Student: What kind of surface does the binder cover on this target, an SHSP domain-containing protein from Nitrosotalea?
Target sequence: MMSDFGKFIEKQMGSFFDDTVFNDFIHKELIPLSHLKERHSSWILDMDLPMVDKKNIEITHSEDSITIKAKLTKTFCVSRGNTVTEFDYFKKTVKIPGGVDAKQISASFKNGILRIMMPKRVQGKKIPIK
Starting minibinder, 83 residues: MSEKKKKLFEEVKEEMRELFKNFTSLEDMVKIVKKIAKENKGLLAILAPFFLDRVKYSKGEISKEELAQDFIYIVFLYFLASQ

In silico complex, binder last:
Amino acid sequence: MMSDFGKFIEKQMGSFFDDTVFNDFIHKELIPLSHLKERHSSWILDMDLPMVDKKNIEITHSEDSITIKAKLTKTFCVSRGNTVTEFDYFKKTVKIPGGVDAKQISASFKNGILRIMMPKRVQGKKIPIK
Amino acid sequence: MSEKKKKLFEEVKEEMRELFKNFTSLEDMVKIVKKIAKENKGLLAILAPFFLDRVKYSKGEISKEELAQDFIYIVFLYFLASQ
Repeated sequence: MMSDFGKFIEKQMGSFFDDTVFNDFIHKELIPLSHLKERHSSWILDMDLPMVDKKNIEITHSEDSITIKAKLTKTFCVSRGNTVTEFDYFKKTVKIPGGVDAKQISASFKNGILRIMMPKRVQGKKIPIK
Repeated sequence: MSEKKKKLFEEVKEEMRELFKNFTSLEDMVKIVKKIAKENKGLLAILAPFFLDRVKYSKGEISKEELAQDFIYIVFLYFLASQ
């Protein structure tokens, strides 16, 4: 009989293998570890990008998502038996949470961590006089 | 090319399922990551985020699900490395 923690891990593994991760992975794309956190006035997305220079990070967004692409300073390789897999860059697309003011999204990169700040919309903001 | 990599993914998935089938706690995840760190120096650059996220989890800053996803990805890369 599988333990409750075993069932939890099995569910997480199914989620990992059932999304679009496979397609990104097979194109020499390494998926960065990332975490999205809600704060009172903003959402924070932290993304771990080791072996990346700031100048090689591209962040683009559409109406409802952010795509991060970051070239590695050197090719990262793993091997299994006689199969070698090489990765040239990180890539990940993340859905923007509801209520975010897209015009105010900003990013910083420090110590290998890309932080994307997504401020929530604020009602009652001053209206500029044109 | 994608068919070969899809088959590799399925093989790795089954090996991971076998590893995890007797897991009972988060401590089992930590033991495996420590073993990976000891055995596969090619993965050292990607292991630091797991340890940082373990600290965040202990502070309530990320969920158990988020930590588990980090863990699963690291183990996935470990099985791809096959050392």

Tutor: It spans phenylalanine-rich helices near the target's N terminus and the neighbouring strands and loops, where oily and charged side chains mix. Every structure and every gain, loss or neutral effect here is a computational estimate, not a measurement. Each step changes the parent, the best binder so far. The starting design has no reliable placement on the target, so its contacts are unknown.

Student: How does Q69S, in the binder's fourth helix, affect the predicted favourability of binding?

Tutor: It goes down, and the parent stays. Serine has less reach than glutamine, but neither version docks reliably, so no contact explains the drop.

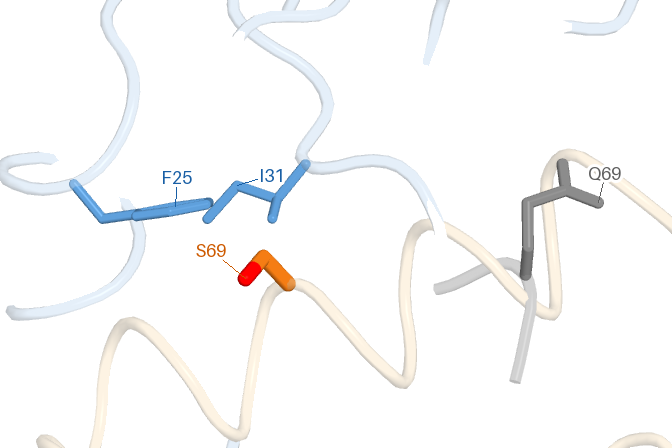
Q69S near target F25 and I31, with the old side chain gray, the new one orange and target residues blue. Here and below, any dashes link polar atoms that lie close in one sampled model; the text goes by what most predictions agree on, which may be fewer bonds.

Student: Would S25F, in the loop after the first helix, tighten or loosen the grip?

Tutor: Loosen it, by prediction. A small polar residue becomes a large aromatic one, and the placement remains uncertain.

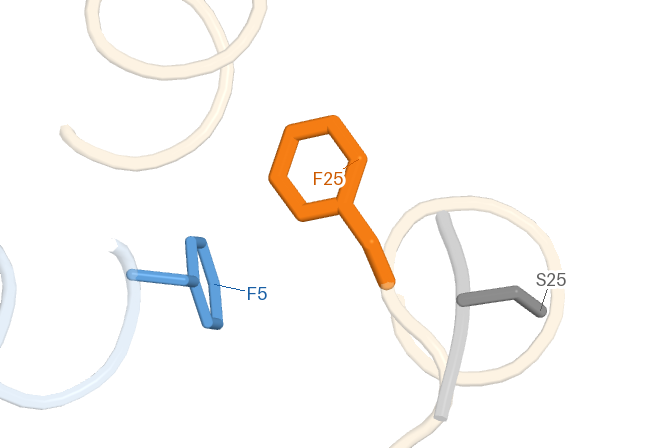
S25F near target F5.

Student: Suppose M29L is introduced into the second helix. What happens to binding?

Tutor: It probably weakens. Leucine keeps the oily character but is branched and less flexible. Without a settled complex, the cause is unclear.

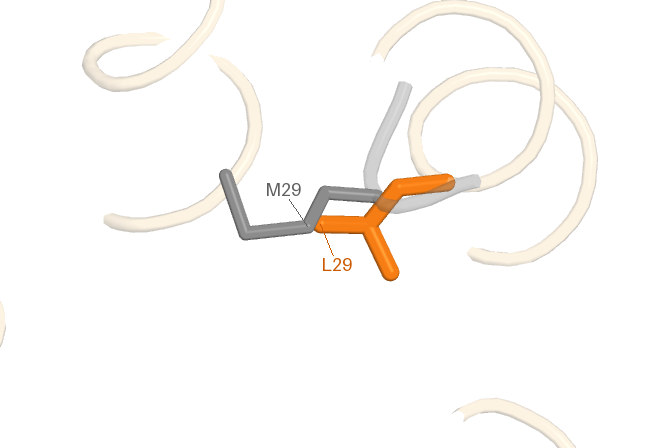
Close-up of M29L.

Student: What does R17M, in the first helix, do to the favourability of binding?

Tutor: The estimate falls. Methionine gives up a positive charge, though there is still no trustworthy interface to tie that to.

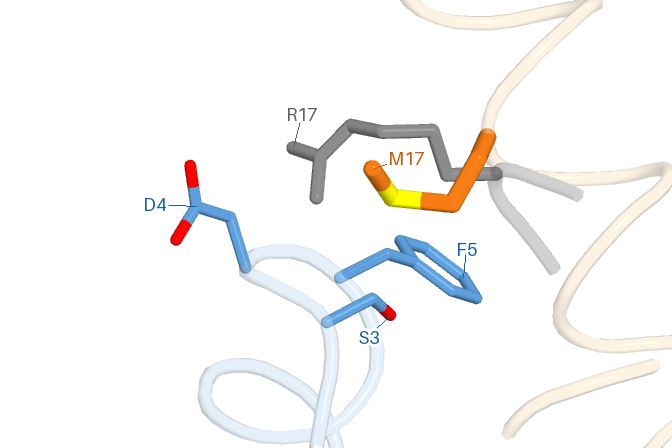
R17M near target S3, D4 and F5.

Student: Does K13E+F76Y, in the first and fourth helices, tighten the hold or loosen it?

Tutor: It is expected to loosen it. One replacement reverses a charge and the other adds a hydroxyl. Docking stays unresolved, and neither can be blamed separately.

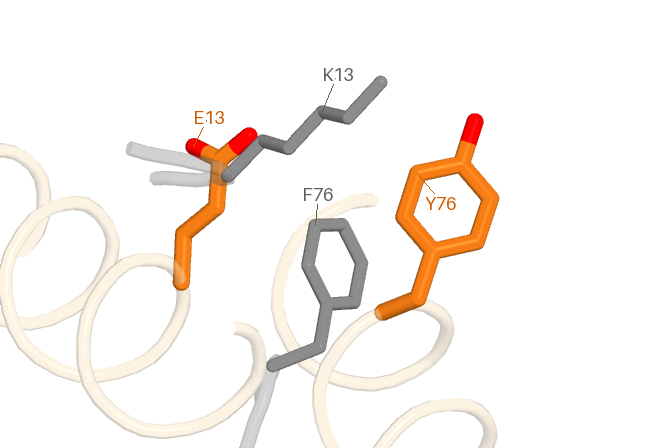
Close-up of K13E+F76Y.

Student: And if F79Y is made, toward the end of the fourth helix?

Tutor: Binding likely improves, and this becomes the parent. The binder now has a credible placement, with Y79 brushing target R80. Tyrosine's hydroxyl may suit a polar edge, but so light a contact hardly explains the gain.

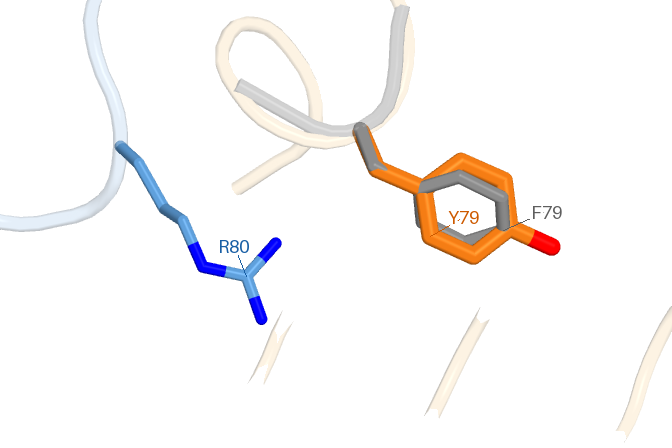
F79Y near target R80.

Student: Binder V12, in the first helix, has no consistent contact with the target. How does V12E affect binding?

Tutor: Predicted favourability drops sharply, and the placement becomes unreliable again. Valine may help the binder's own helices fit together, a job that a charged glutamate would do poorly.

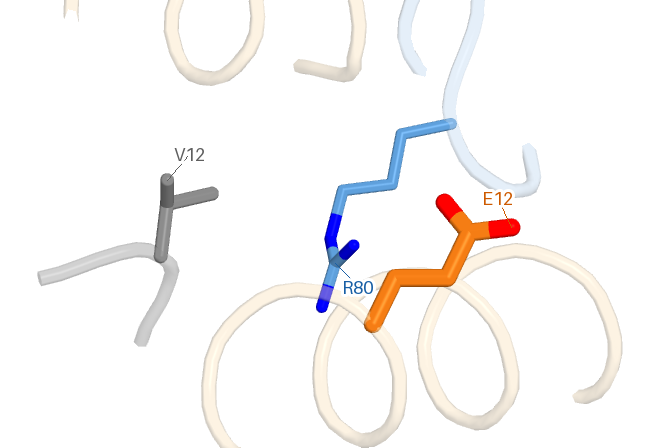
V12E near target R80.

Student: Binder Y73, in the fourth helix, rests against target F16, I31 and L33 and hydrogen-bonds to the I31 backbone. Would Y73T tighten or loosen the grip?

Tutor: Tighten it greatly, in the prediction, so T73 is carried forward. It still meets target I31 and L33, but gives up F16 and the hydrogen bond. Elsewhere, binder K5 gains a hydrogen bond to the target's F25 backbone, binder M29 reaches target I9, and binder E66 reaches target H35. Perhaps the bulky ring holds the surfaces apart, and threonine lets them settle together.

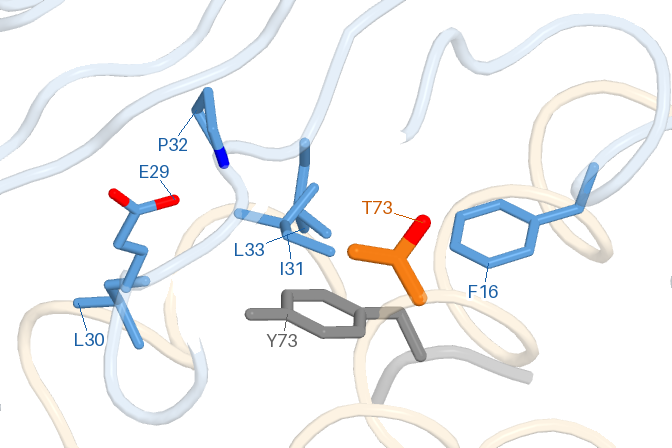
Y73T among target F16, L30, I31 and L33.

Student: Suppose K21E goes in. That lysine, in the binder's first helix, makes no lasting target contact.

Tutor: Binding probably weakens a great deal, and no dependable complex emerges. The contacts don't explain it. A negative charge might repel nearby target E10 or disfavour the end of the binder's helix, but both are guesses.

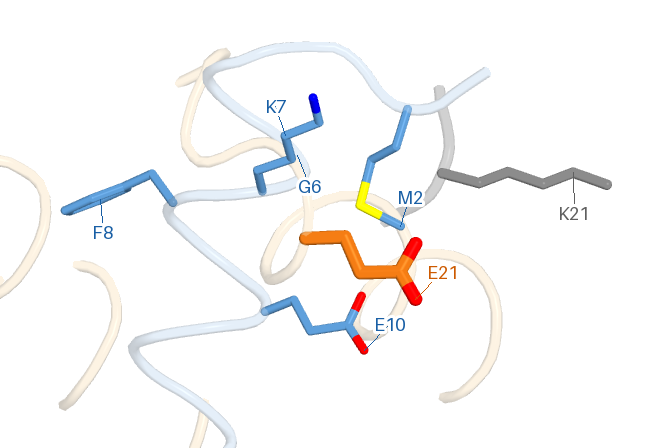
K21E near target G6, K7, F8 and E10.

Student: Binder L44, in the third helix, also lacks a regular partner on the target. How does binding respond to L44G?

Tutor: Its computed favourability falls steeply, and the docking turns uncertain. Glycine removes an oily side chain and makes a helix more flexible, so the damage is plausibly to the binder's fold.

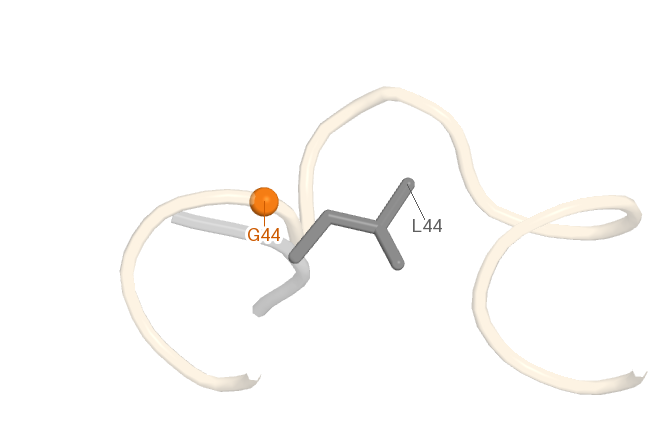
Close-up of L44G.

Student: Binder K13 lies against target F17. Is the grip tighter or looser with K13L?

Tutor: Much looser, by prediction, with no secure placement. Leucine looks like a natural partner for a ring, but lysine can lay its long carbon chain there while keeping its charged tip in water. That combination may matter. The earlier loss with K13E+F76Y fits the idea, though it cannot isolate it.

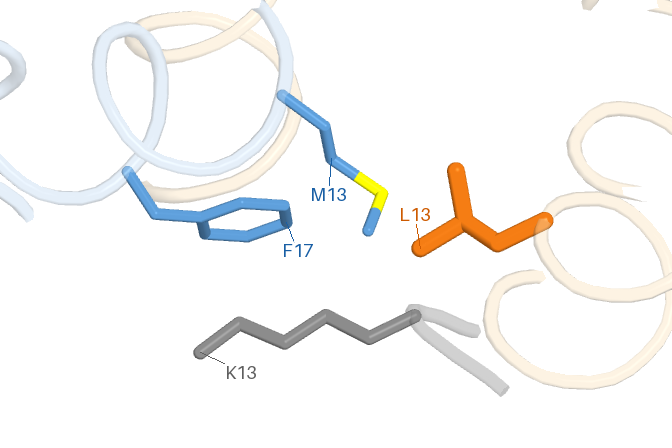
K13L near target M13 and F17.

Student: Binder M29 sits against target F5 and I9. What happens if it becomes glutamate, M29E?

Tutor: Binding is expected to weaken severely, and the binder loses its defined position. Burying a charge against oily residues is costly. Since M29L also scores below its own parent, methionine's length and flexibility may count along with its nonpolar character.

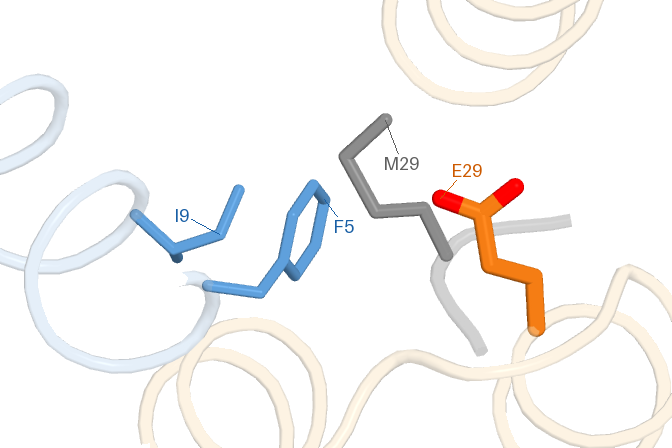
M29E near target F5 and I9.

Student: Binder F20, in the first helix, presses on target I9 and M13. How does F20D affect favourability?

Tutor: It plunges in the prediction, leaving no reliable arrangement. Aspartate is short and charged, so it presumably leaves a gap and strands a charge on a hydrophobic patch.

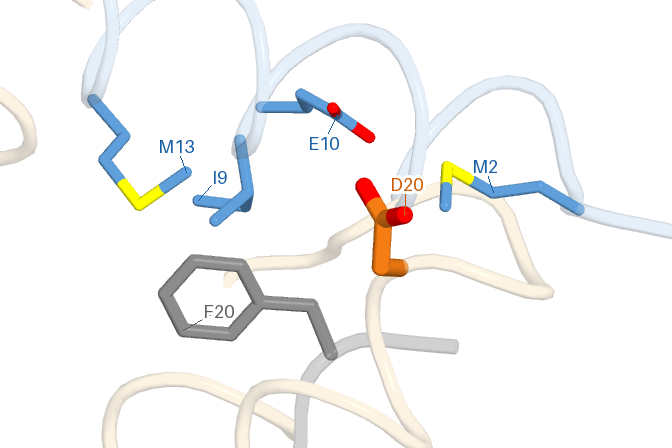
F20D near target I9, E10 and M13.

Student: Binder F50, in the third helix, grazes target L33. Binder S82, in the tail, lies against target R80 and hydrogen-bonds to it. Would F50N+S82T tighten or loosen the hold?

Tutor: Tighten it, according to the model, and both replacements enter the parent. N50 hydrogen-bonds to target D48, while T82 only skims target S79 and R80.

The whole binder shifts too. Its K6 now meets target F22, and its L43 meets target P50 and M51. In exchange, binder K5 loses its bond to the target's F25 backbone, binder R17 leaves target M13, and binder L26 largely withdraws from target F5. An amide plausibly suits the acidic D48 better than a ring does, but neither replacement is tested alone, so the credit belongs to the pair.

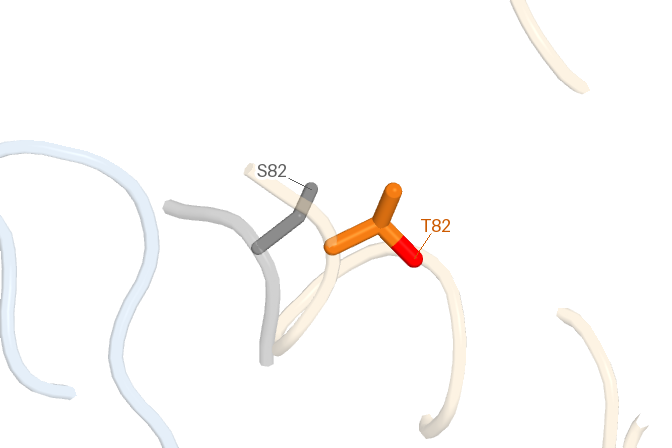
Close-up of S82T.

Student: Binder D70, in the fourth helix, touches target L33 and H35, and hydrogen-bonds to H35 and the S34 backbone. Suppose D70N is introduced?

Tutor: Binding probably becomes far weaker, with no convincing placement left. Asparagine is almost the same size, but it loses the charge and swaps an accepting oxygen for a donating amide group. This site seems to need the carboxylate.

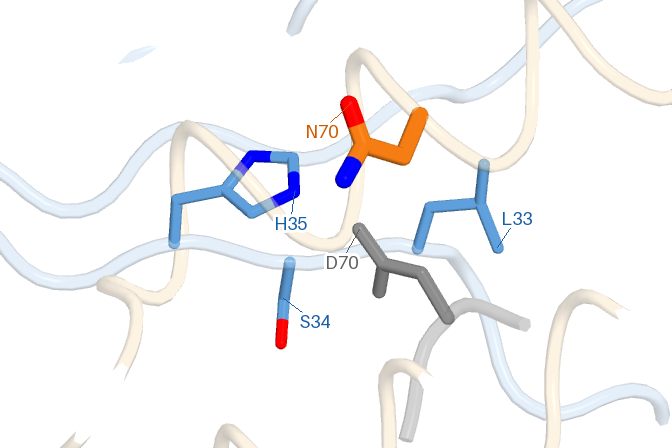
D70N near target L33, S34 and H35.

Student: Binder L26, in the second helix, only brushes target F5, and the terminal Q83 brushes target R80 and G81. How does L26P+Q83N affect favourability?

Tutor: It is essentially unaffected in the prediction, so the parent stays. P26 sits more firmly on target F5, and N83 on target R80. These contacts may be too peripheral to matter, or the two effects could cancel.

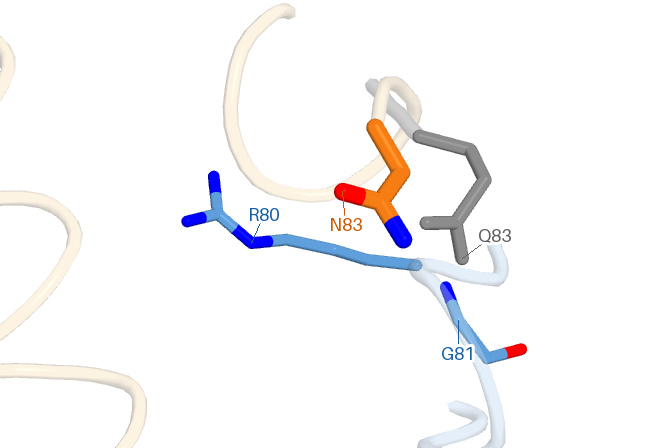
Q83N near target R80 and G81.

Student: Would L26P alone, replacing that light touch on target F5, tighten or loosen the grip?

Tutor: Neither, likely, and it is not kept. Proline again rests on target F5, and binder Q83 settles against target R80 without being replaced. Proline is often tolerated at the start of a helix, which may explain why it costs nothing obvious here.

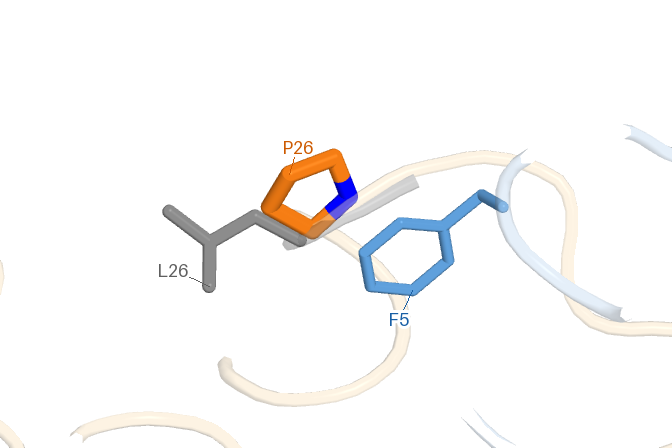
L26P near target F5.

Student: And suppose only Q83N is made, where glutamine skims target R80 and G81?

Tutor: Probably little change at all, so the parent remains. N83 lies against target R80, and binder Q69 gains a hydrogen bond to target S15. With each replacement about neutral alone, cancellation in the pair looks unlikely. Extra contacts evidently need not raise predicted affinity.

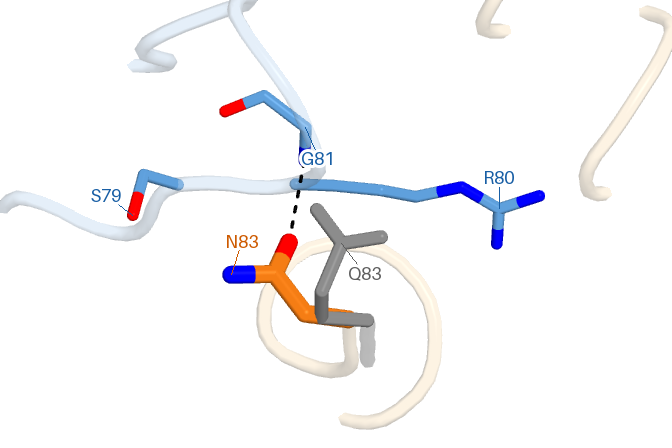
Q83N near target S79, R80 and G81.

Student: Binder K5, in the first helix, lightly touches target F22 and F25, while binder D70 holds target L33, S34 and H35. What does K5E+D70N do to favourability?

Tutor: The estimate falls heavily, and the placement is again unreliable. D70N does that by itself, so losing the carboxylate could account for everything. K5E offers no rescue, and its own effect is unknown.

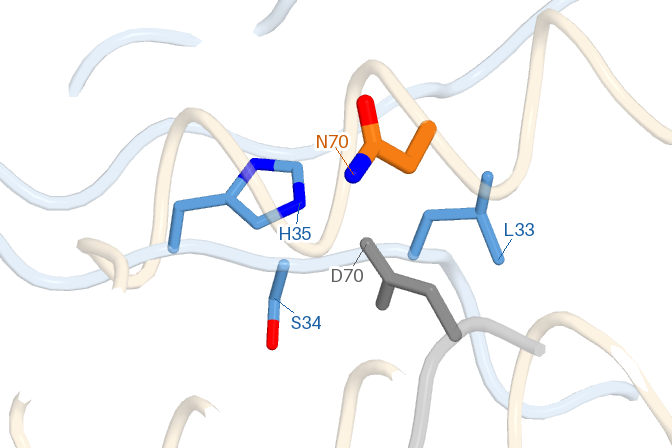
D70N beside target L33, S34 and H35.

Student: Which design comes out best overall?

Tutor: The one carrying F50N+Y73T+F79Y+S82T. It is predicted to bind far better than the start and has a confidently modelled interface.
Final sequence: MSEKKKKLFEEVKEEMRELFKNFTSLEDMVKIVKKIAKENKGLLAILAPNFLDRVKYSKGEISKEELAQDFITIVFLYYLATQ

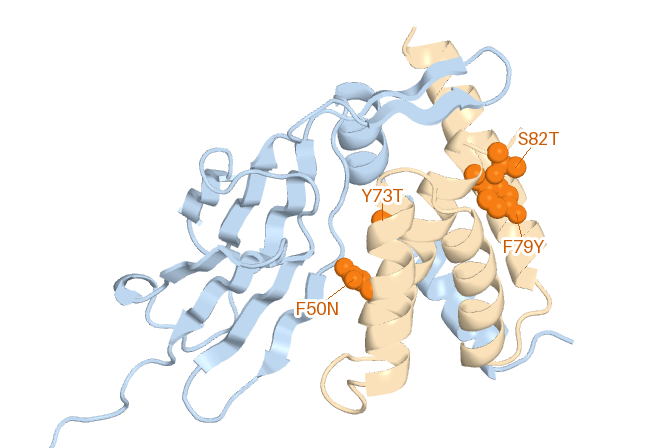
The final complex, with the target pale blue, the binder pale orange and the side chains that differ from the start as orange spheres.

Student: So what does this target want from a binder?

Tutor: The predictions favor broad hydrophobic cover for its helices. Binder F20 covers target I9 and M13, and binder M29 covers target F5; both positions fare badly with an acid. Binder F9, M16, I72, F76 and L80 extend that cover over target M13, F16, F17, F22 and F25, and binder L43 and L47 cover the region around target P50, though none of these is tested alone. Beside target F17, lysine at binder position 13 is preferred to leucine.

Along the target's L33 to H35 stretch, the predictions favor a compact threonine at binder position 73 over tyrosine, and aspartate at 70 to accept hydrogen bonds. Target D48 pairs with binder N50 and R54, although N50's benefit is seen only together with T82. Tyrosine is preferred to phenylalanine at binder position 79, near target R80. Modelled salt bridges also join binder E15, R17 and E61 to target R80, E10 and R39, respectively, while binder positions 26 and 83 tolerate the replacements tried.

The predictions argue against putting charge on the oily patches, crowding position 73 or neutralising D70. They also favor keeping binder V12, K21 and L44, since a residue with no steady target contact can still be costly to replace.